# Side-chain swaps in a minibinder against a Pectinatus head-tail adaptor

Target, the head-tail adaptor from Pectinatus (possibly a single domain): MRIGKMNRRITLLKPVREDDEYGGAKTVYISTCTLWAEFLRPNFREQTLEGVGSAVILTQGIRLRPIEVEKEWRVECGERLYNVLHVDASVPSEIILTTQEVER

Starting binder: QLDYYEAENITLEYAKEALEEIKEQGDINDAWEFIFYLQWKVKKGEIKDPDIIKFLIEQFEKLYNSKDPEIRKHRLYIKLMREELEKILKRLQ

Structure prediction before any mutation:
């Protein structure tokens, strides 16, 4: 894998709470930016839940240049949609997202 | 490719020169990504220089009026970011 090779075109989607006039709330997504990203190898992660045991989830790592993105934002790439589970901004020159594909 | 994202202290001159170099390398998409990055640093309080904030407001106005379809699809967000920058600038004055 080449460091810094970004060959996938993605769009970031920010969740925005939309209040209705009758006290309900819903989440809508607005697009913020379309940019180049690198998709890392998918990863299976074992997750231990208190009182439930362990579960396995499939995650997709996505590398970007630094930009505003937070947990629960979504990434759109082609026809696929990914929910952001974690944002790693520990290295100043990059951001690595841990995501999970969601159904559209 | 120069790493414009590792600068520790961003001045107006640096921001302008970096943006122009990115544009000269022929990748307009990298230029507007850098503008969004700088706006985020202002939002986080890491950039407080009013002249940089004024510069960014001008850049977001240009983005809002862009003819590039990939930029135009984000016009709502671009407008919101410009308005946020204008509010921050007023608080500094």
């Amino acid at each position: 894998m080449r460091i810094g090779k970004m060959n996938r075109r993605i769009t970031l989607l920010k969740p925005v709470r939309e209040d209705d006039e009758y006290g309900g709330a819903k989440t809508v997504y607005i697009s913020t930016c379309t940019l180049w990203a690198e998709f890392l190898r998918p990863n299976f992660r074992e997750q231990t839940l208190e009182g439930v045991g362990s579960a396995v989830i499939l995650t997709q790592g996505i590398r970007l240049r630094p930009i505003e993105v937070e947990k629960e934002w979504r990434v759109e790439c082609g026809e696929r949609l990914y929910n952001v589970l974690h944002v790693d901004a520990s290295v100043p020159s990059e951001i690595i997202l841990t995501t999970q594909e969601v159904e559209r | 490719q120069l790493d414009y994202y590792e600068a520790e202290n961003i001045t107006l001159e640096y921001a302008k020169e970096a943006l122009e170099e990115i544009k000269e390398q022929g990748d307009i998409n990298d230029a507007w990504e850098f503008i969004f990055y700088l706006q985020w640093k202002v939002k986080k309080g890491e950039i407080k220089d009013p002249d940089i904030i004024k510069f960014l407001i001008e850049q977001f106005e240009k983005l809002y009026n862009s003819k590039d379809p990939e930029i135009r699809k984000h016009r709502l967000y671009i407008k919101l970011m410009r308005e946020e920058l204008e509010k921050i600038l007023k608080r500094l004055q």

All structures and binding effects described here were inferred by computation, and none was observed experimentally.

## The target's Arg65–Glu68 loop and its surroundings

The first variant combined the binder swaps p.Tyr5Trp and p.Lys43Arg, and scored below the starting design, which remained the reference (the best design so far). In the binder's N-terminal loop, Trp5 lay against target Arg65 and Pro66 as tyrosine had, adding a hydrogen bond to the Pro66 backbone. On helix 2, Arg43 kept lysine's salt bridge to target Glu68 but not its close packing, and binder Trp40 lost touch with target Ile95. The looser fit may have outweighed the new bond.

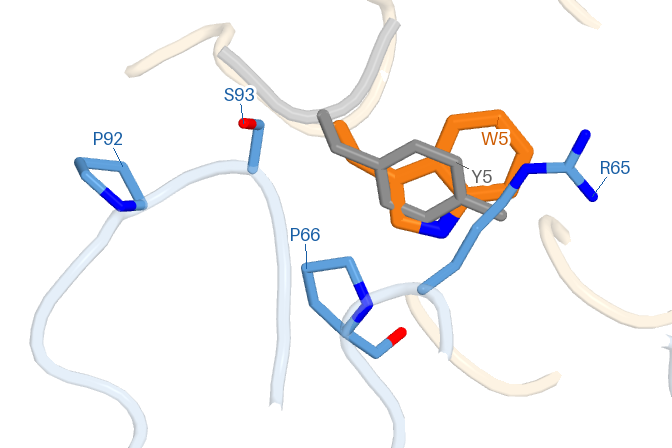
The p.Tyr5Trp swap near target Arg65, Pro66 and Ser93, with the old side chain gray, the new one orange and target residues blue. In every panel, a dashed line is a polar contact in that particular model; some don't hold up in repeat predictions, and the text doesn't count them.

Pairing p.Glu6Leu with p.Trp40Arg gave a large predicted loss, and the binder could not be placed reliably. Its Glu6 had rested against target Ser93, while Trp40 on helix 2 had covered target Pro66, Ile67, Glu68 and Ile95. A flexible, charged arginine would be a poor substitute on this mostly nonpolar patch, although the two swaps were not separated.

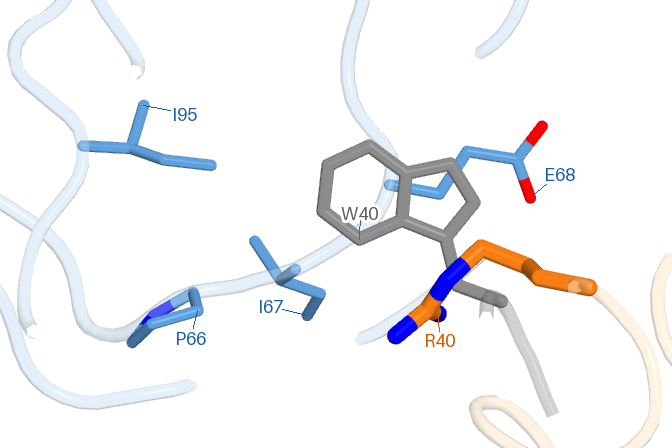
The p.Trp40Arg swap beside target Pro66, Ile67, Glu68 and Ile95.

With p.Tyr5Ile and p.Asn29Gly, the design scored far below the reference and had no dependable binding mode. Isoleucine lacked the flat ring that had met target Arg65 and Pro66. Glycine removed a side chain hydrogen-bonded to target Arg9 and may also have destabilized helix 2.

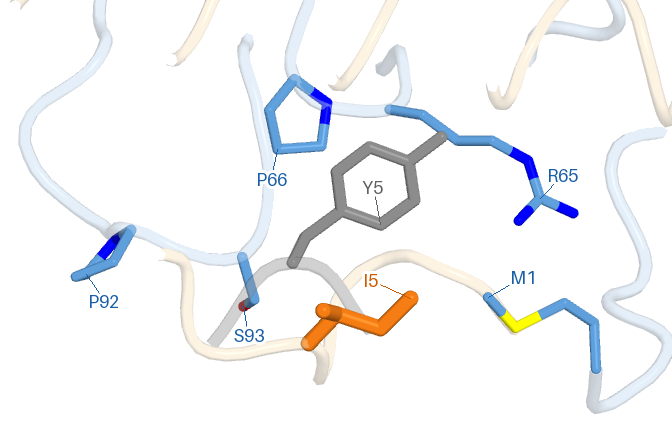
The p.Tyr5Ile swap near target Arg65, Pro66 and Ser93.

## Helix 2 and the target strand around Thr34

The swaps p.Trp32Asn and p.Gln39Arg, both on helix 2, produced a predicted gain and became part of the reference. Asn32 gave up tryptophan's contact with target Thr34, whereas Arg39 formed a salt bridge to target Glu68 where glutamine had made no lasting contact. On helix 4, binder Leu76 and Tyr77 now reached target Ile30. The added charge pair could have helped, as could removing a bulky ring that perhaps kept helix 4 from settling.

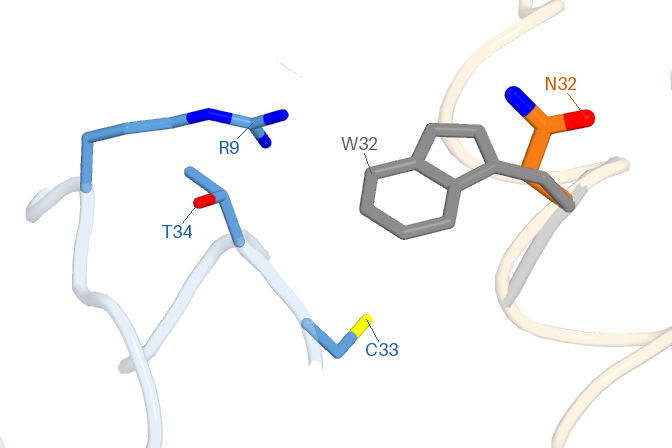
The p.Trp32Asn swap near target Arg9, Cys33 and Thr34.

A variant carrying p.Glu33Ser and p.Lys62Leu scored about level with the reference and was not kept. Binder Glu33 had leaned on target Leu35 and paired with Arg65, while serine only grazed the surface. Position 62, on helix 3, made no persistent target contact in either form. Binder Asp30 also lost its bridge to target Arg65, but binder Asp3 gained one, which may have compensated.

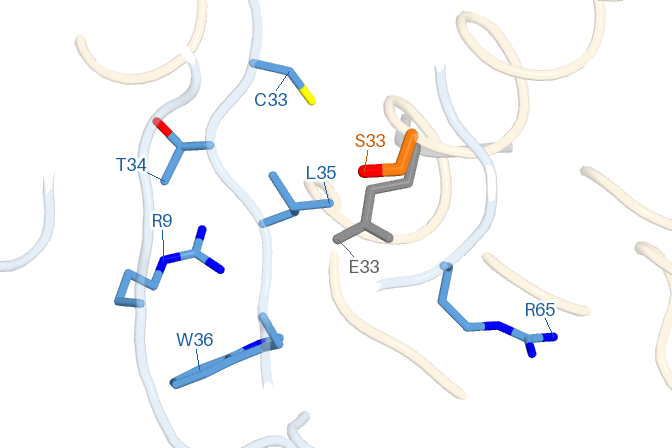
The p.Glu33Ser swap near target Cys33, Thr34, Leu35 and Arg65.

## The binder's tyrosines at the interface

Introducing p.Tyr37Met and p.Tyr77Ser led to a large predicted loss. Tyr37 on helix 2 had lain against target Pro66, and Tyr77 on helix 4 had covered target Ile30 and Thr32 while hydrogen-bonding to Glu68. Neither replacement held a contact. The binder shifted, separating its Trp40 from target Pro66 and its Leu76 from target Ile30, which suggested that one or both rings helped set its orientation.

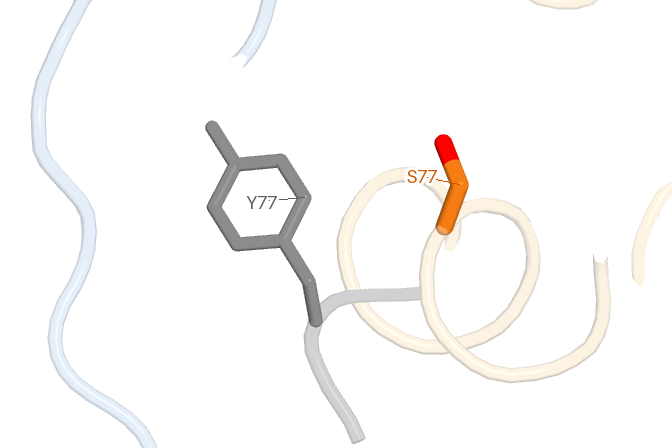
The p.Tyr77Ser swap, with the old binder laid onto the new pose and no target residue close enough to draw.

The combination of p.Tyr5Val and p.Tyr77Gln scored far below the reference, with no trustworthy placement on the target. Valine was probably too short to span target Arg65 and Pro66. Glutamine could still donate a hydrogen bond, but offered little nonpolar surface to target Ile30 and Thr32.

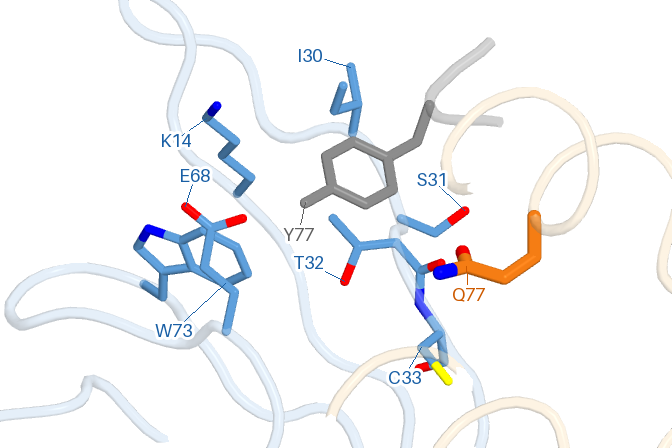
The p.Tyr77Gln swap near target Ile30, Thr32 and Glu68, with the variant laid onto the earlier pose.

Two swaps in the N-terminal loop, p.Asp3Gln and p.Tyr5Glu, brought a large predicted loss. Gln3 only brushed target Arg65, and Glu5 made no stable contact despite that positive charge nearby. The binder moved, and its Glu6 left target Ser93. Since Asp3 had held no contact in the reference, loss of the ring from target Arg65 and Pro66 was the likelier cause.

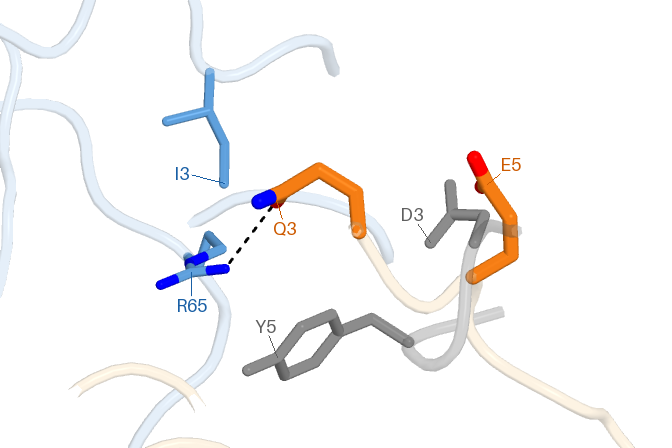
The p.Tyr5Glu and p.Asp3Gln swaps near target Ile3 and Arg65, with the old binder laid onto the new pose.

When p.Asp30Ser was joined to p.Tyr77Leu, the score fell far below the reference and the binder's position became uncertain. Serine removed the charge on helix 2 that had paired with target Arg65. Leucine kept position 77 hydrophobic but had neither tyrosine's reach nor its hydroxyl for target Glu68. Either change might have been responsible.

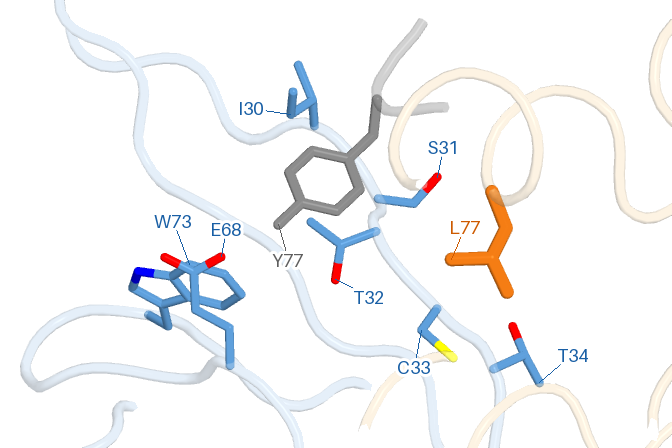
The p.Tyr77Leu swap near target Ile30, Thr32 and Glu68, with the variant laid onto the earlier pose.

## Contacts around target Cys33, Arg9 and Glu68

The variant with p.Phe36Leu and p.Arg39Gln scored above the reference and replaced it. On helix 2, Leu36 contacted target Cys33 and Ile67 just as phenylalanine had, while the restored Gln39 only skimmed target Glu68. The salt bridge from position 39 was therefore dispensable in this setting. Binder Asp27 and Asp30 now paired with target Arg9, Asp30 having left Arg65, and binder Glu70 lost its bridge to Arg9. Binder Asn29 came against target Thr34. The smaller leucine may have allowed this reseating, though its effect was not isolated.

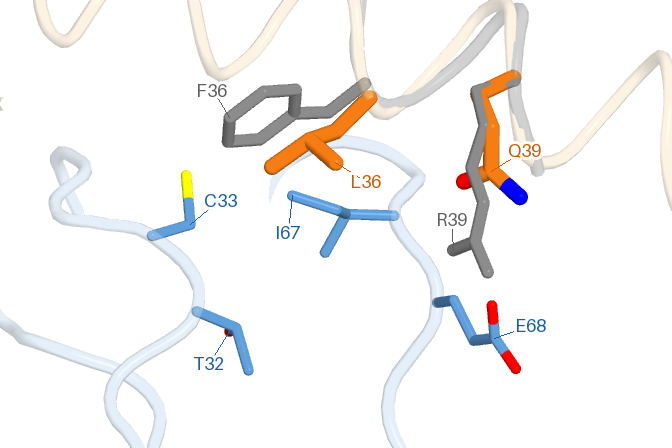
The p.Phe36Leu and p.Arg39Gln swaps near target Cys33, Ile67 and Glu68.

A large predicted loss followed p.Lys43Pro with p.His74Tyr, and no convincing complex emerged. Proline removed the salt bridge to target Glu68 and was liable to distort helix 2. On helix 4, His74 had fitted against target Ser31, Thr32 and Cys33, hydrogen-bonding to Ser31 and to Thr34, including the latter's backbone. The longer tyrosine was unlikely to reproduce that geometry.

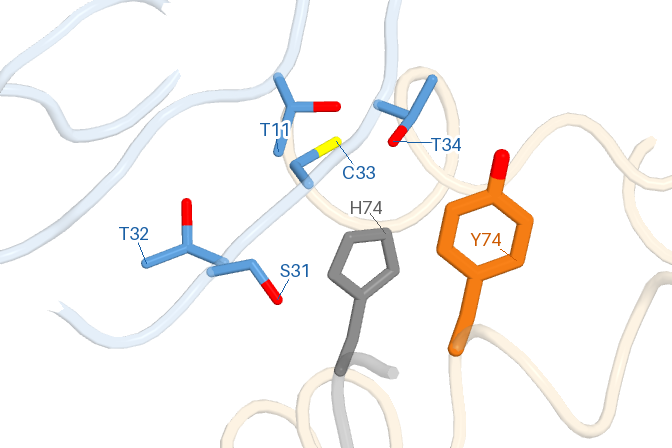
The p.His74Tyr swap beside target Ser31 to Thr34, with the variant laid onto the earlier pose.

Together, p.Asp30Asn and p.Lys43Phe scored far below the reference, leaving the binding mode unresolved. Each removed a salt bridge from helix 2, to target Arg9 and Glu68 respectively. Asparagine preserved aspartate's shape without its charge, and phenylalanine offered nothing to a carboxylate, so lost charge pairing was a plausible explanation.

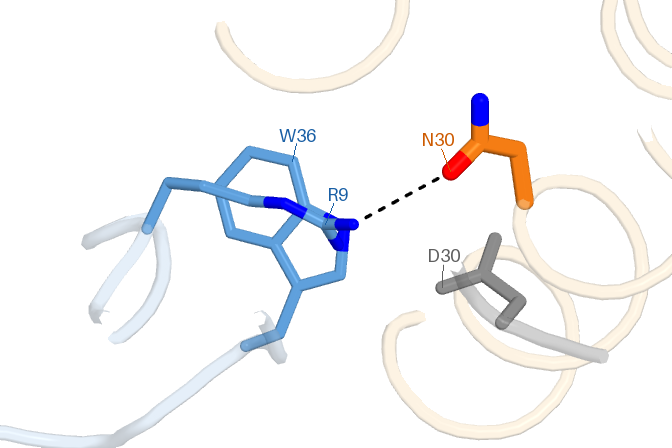
The p.Asp30Asn swap near target Arg9 and Trp36.

## The surface around target Pro66

For p.Tyr5Ser with p.Trp40Lys, the predicted loss was large and the binder found no reliable position. Both replaced rings had touched target Pro66, with Tyr5 also meeting Arg65 and Trp40 extending over Ile67 and Glu68. Lysine might in principle have paired with that glutamate, but like arginine earlier, it lacked tryptophan's broad surface.

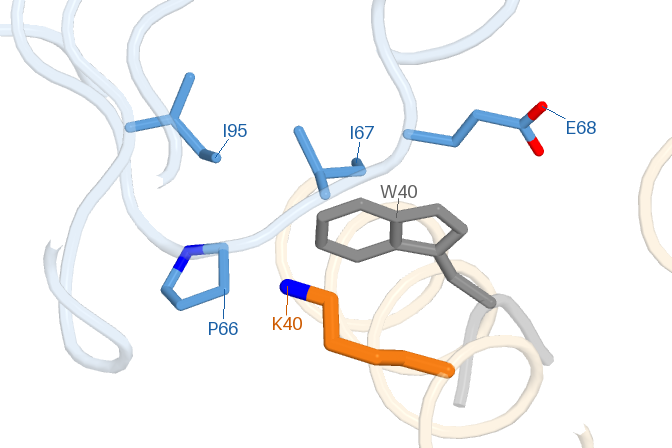
The p.Trp40Lys swap beside target Pro66, Ile67, Glu68 and Ile95, with the variant laid onto the earlier pose.

Combining p.Tyr5Glu with p.Tyr37Leu also scored far below the reference, without a credible docked arrangement. Again, two rings were taken from target Pro66, and proline generally sits well against aromatic faces. Because Glu5 had already accompanied a large loss, this variant said little about Leu37 alone.

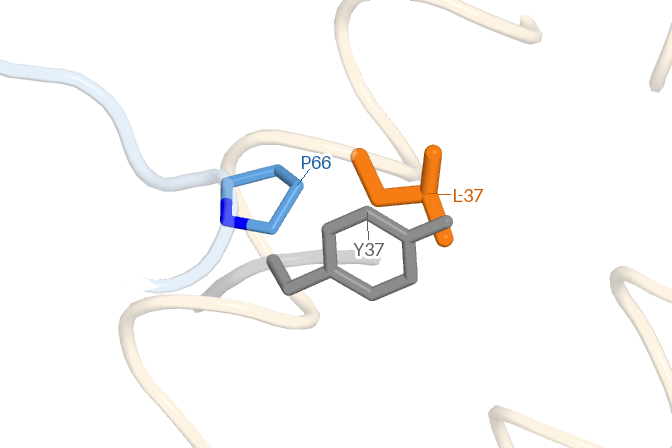
The p.Tyr37Leu swap near target Pro66, with the variant laid onto the earlier pose.

## Polar contacts with the target's arginines and strand

The swaps p.Asp30Ala and p.Glu33Lys resulted in a large predicted loss and an undetermined placement. Alanine removed the bridge to target Arg9, and lysine put a positive charge where glutamate had paired with target Arg65. Serine had been tolerated at position 33 in an earlier background, so repulsion or the loss of Asp30 seemed likelier causes than the absence of Glu33 itself.

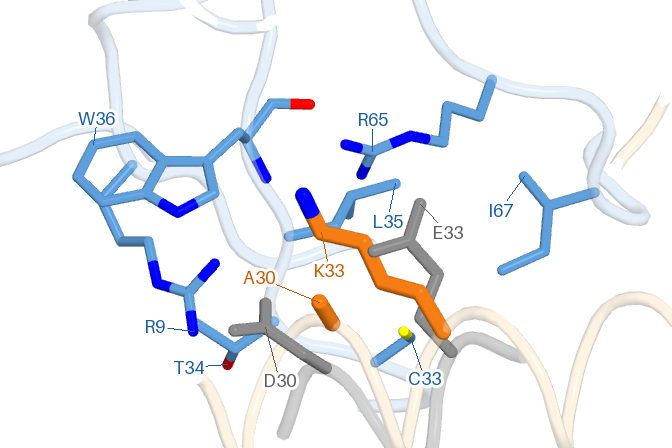
The p.Glu33Lys and p.Asp30Ala swaps near target Arg9, Leu35 and Arg65, with the variant laid onto the earlier pose.

With p.Glu33Asp and p.His74Phe, the variant scored far below the reference and could not be docked with confidence. Aspartate retained the charge, with less reach toward target Arg65. Phenylalanine retained a ring but could not make histidine's hydrogen bonds to target Ser31 and Thr34. The earlier tolerance of Ser33 pointed toward position 74 as the more sensitive site.

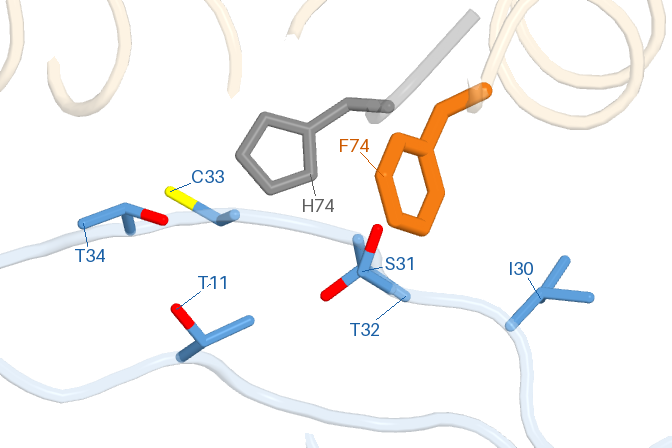
The p.His74Phe swap beside target Ser31 to Thr34, with the variant laid onto the earlier pose.

## The N-terminal loop and helix 2

A variant bearing p.Tyr5Gln and p.Gln39Thr showed a large predicted loss, with no well-defined complex. Gln39 had made only a glancing contact with target Glu68, so the ring lost from target Arg65 and Pro66 was the stronger suspect. Threonine's branched side chain may also have suited helix 2 poorly.

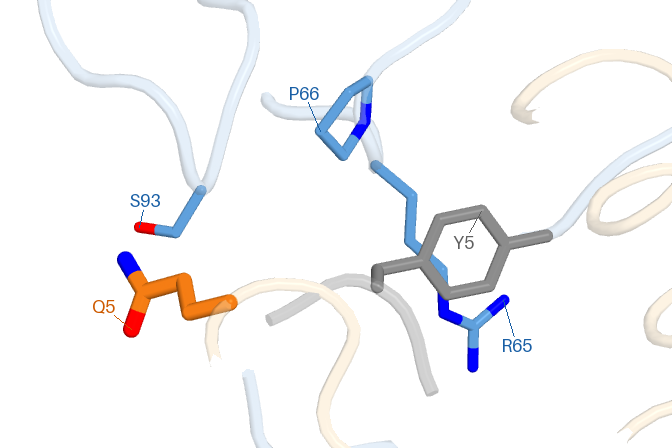
The p.Tyr5Gln swap near target Arg65, Pro66 and Ser93, with the variant laid onto the earlier pose.

Pairing p.Tyr5Trp with p.Asn29Val left the score essentially unchanged, and the reference was retained. Trp5 preserved the contacts with target Arg65 and Pro66, while Val29 touched target Arg9 as well as Thr34. Binder Leu36 lost target Ile67 and binder Tyr77 lost target Ile30, perhaps offsetting any benefit. Tryptophan's tolerance here hinted that Arg43 had contributed to the first variant's loss, although the backgrounds differed.

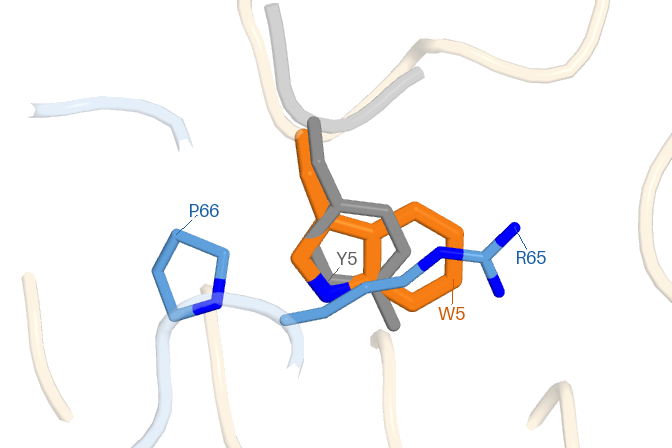
The p.Tyr5Trp swap beside target Arg65 and Pro66.

## What the target favors in a binder

The best design differed from the start only by p.Trp32Asn and p.Phe36Leu, position 39 having returned to glutamine. It scored far above the starting binder, and its interface was predicted with confidence.

Final binder: QLDYYEAENITLEYAKEALEEIKEQGDINDANEFILYLQWKVKKGEIKDPDIIKFLIEQFEKLYNSKDPEIRKHRLYIKLMREELEKILKRLQ

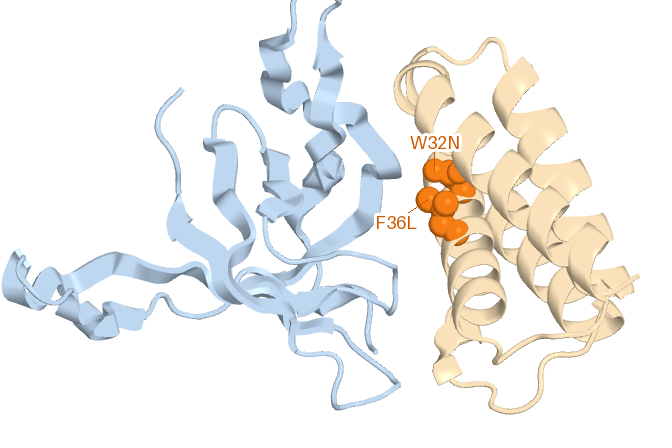
The final complex, with the target pale blue, the binder pale orange and the side chains that differ from the start as orange spheres.

Because swaps were always paired, preferences at single positions remained inferences. The predictions favored aromatic cover of the target's Arg65–Glu68 loop by binder Tyr5, Tyr37 and Trp40. Position 5 had the most evidence: tryptophan could be tolerated, but every nonaromatic replacement accompanied a large predicted loss. Along the target's Ile30–Thr34 strand, the predictions favored the compact, hydrogen-bonding His74 and the long Tyr77 ring, with Leu76 beside them. Between these regions, the smaller Asn32 and Leu36 together scored above the original aromatics.

Charge pairing completed the modelled interface, with binder Asp27 and Asp30 facing target Arg9, binder Glu33 facing target Arg65, and binder Lys43 facing target Glu68. Glu33 appeared negotiable, and a positive charge at position 39 was unnecessary. The predictions argued against removing the rings at binder positions 5, 37, 40 and 77, enlarging His74, neutralizing Asp30 or Lys43, reversing the charge at position 33, or placing glycine or proline in helix 2.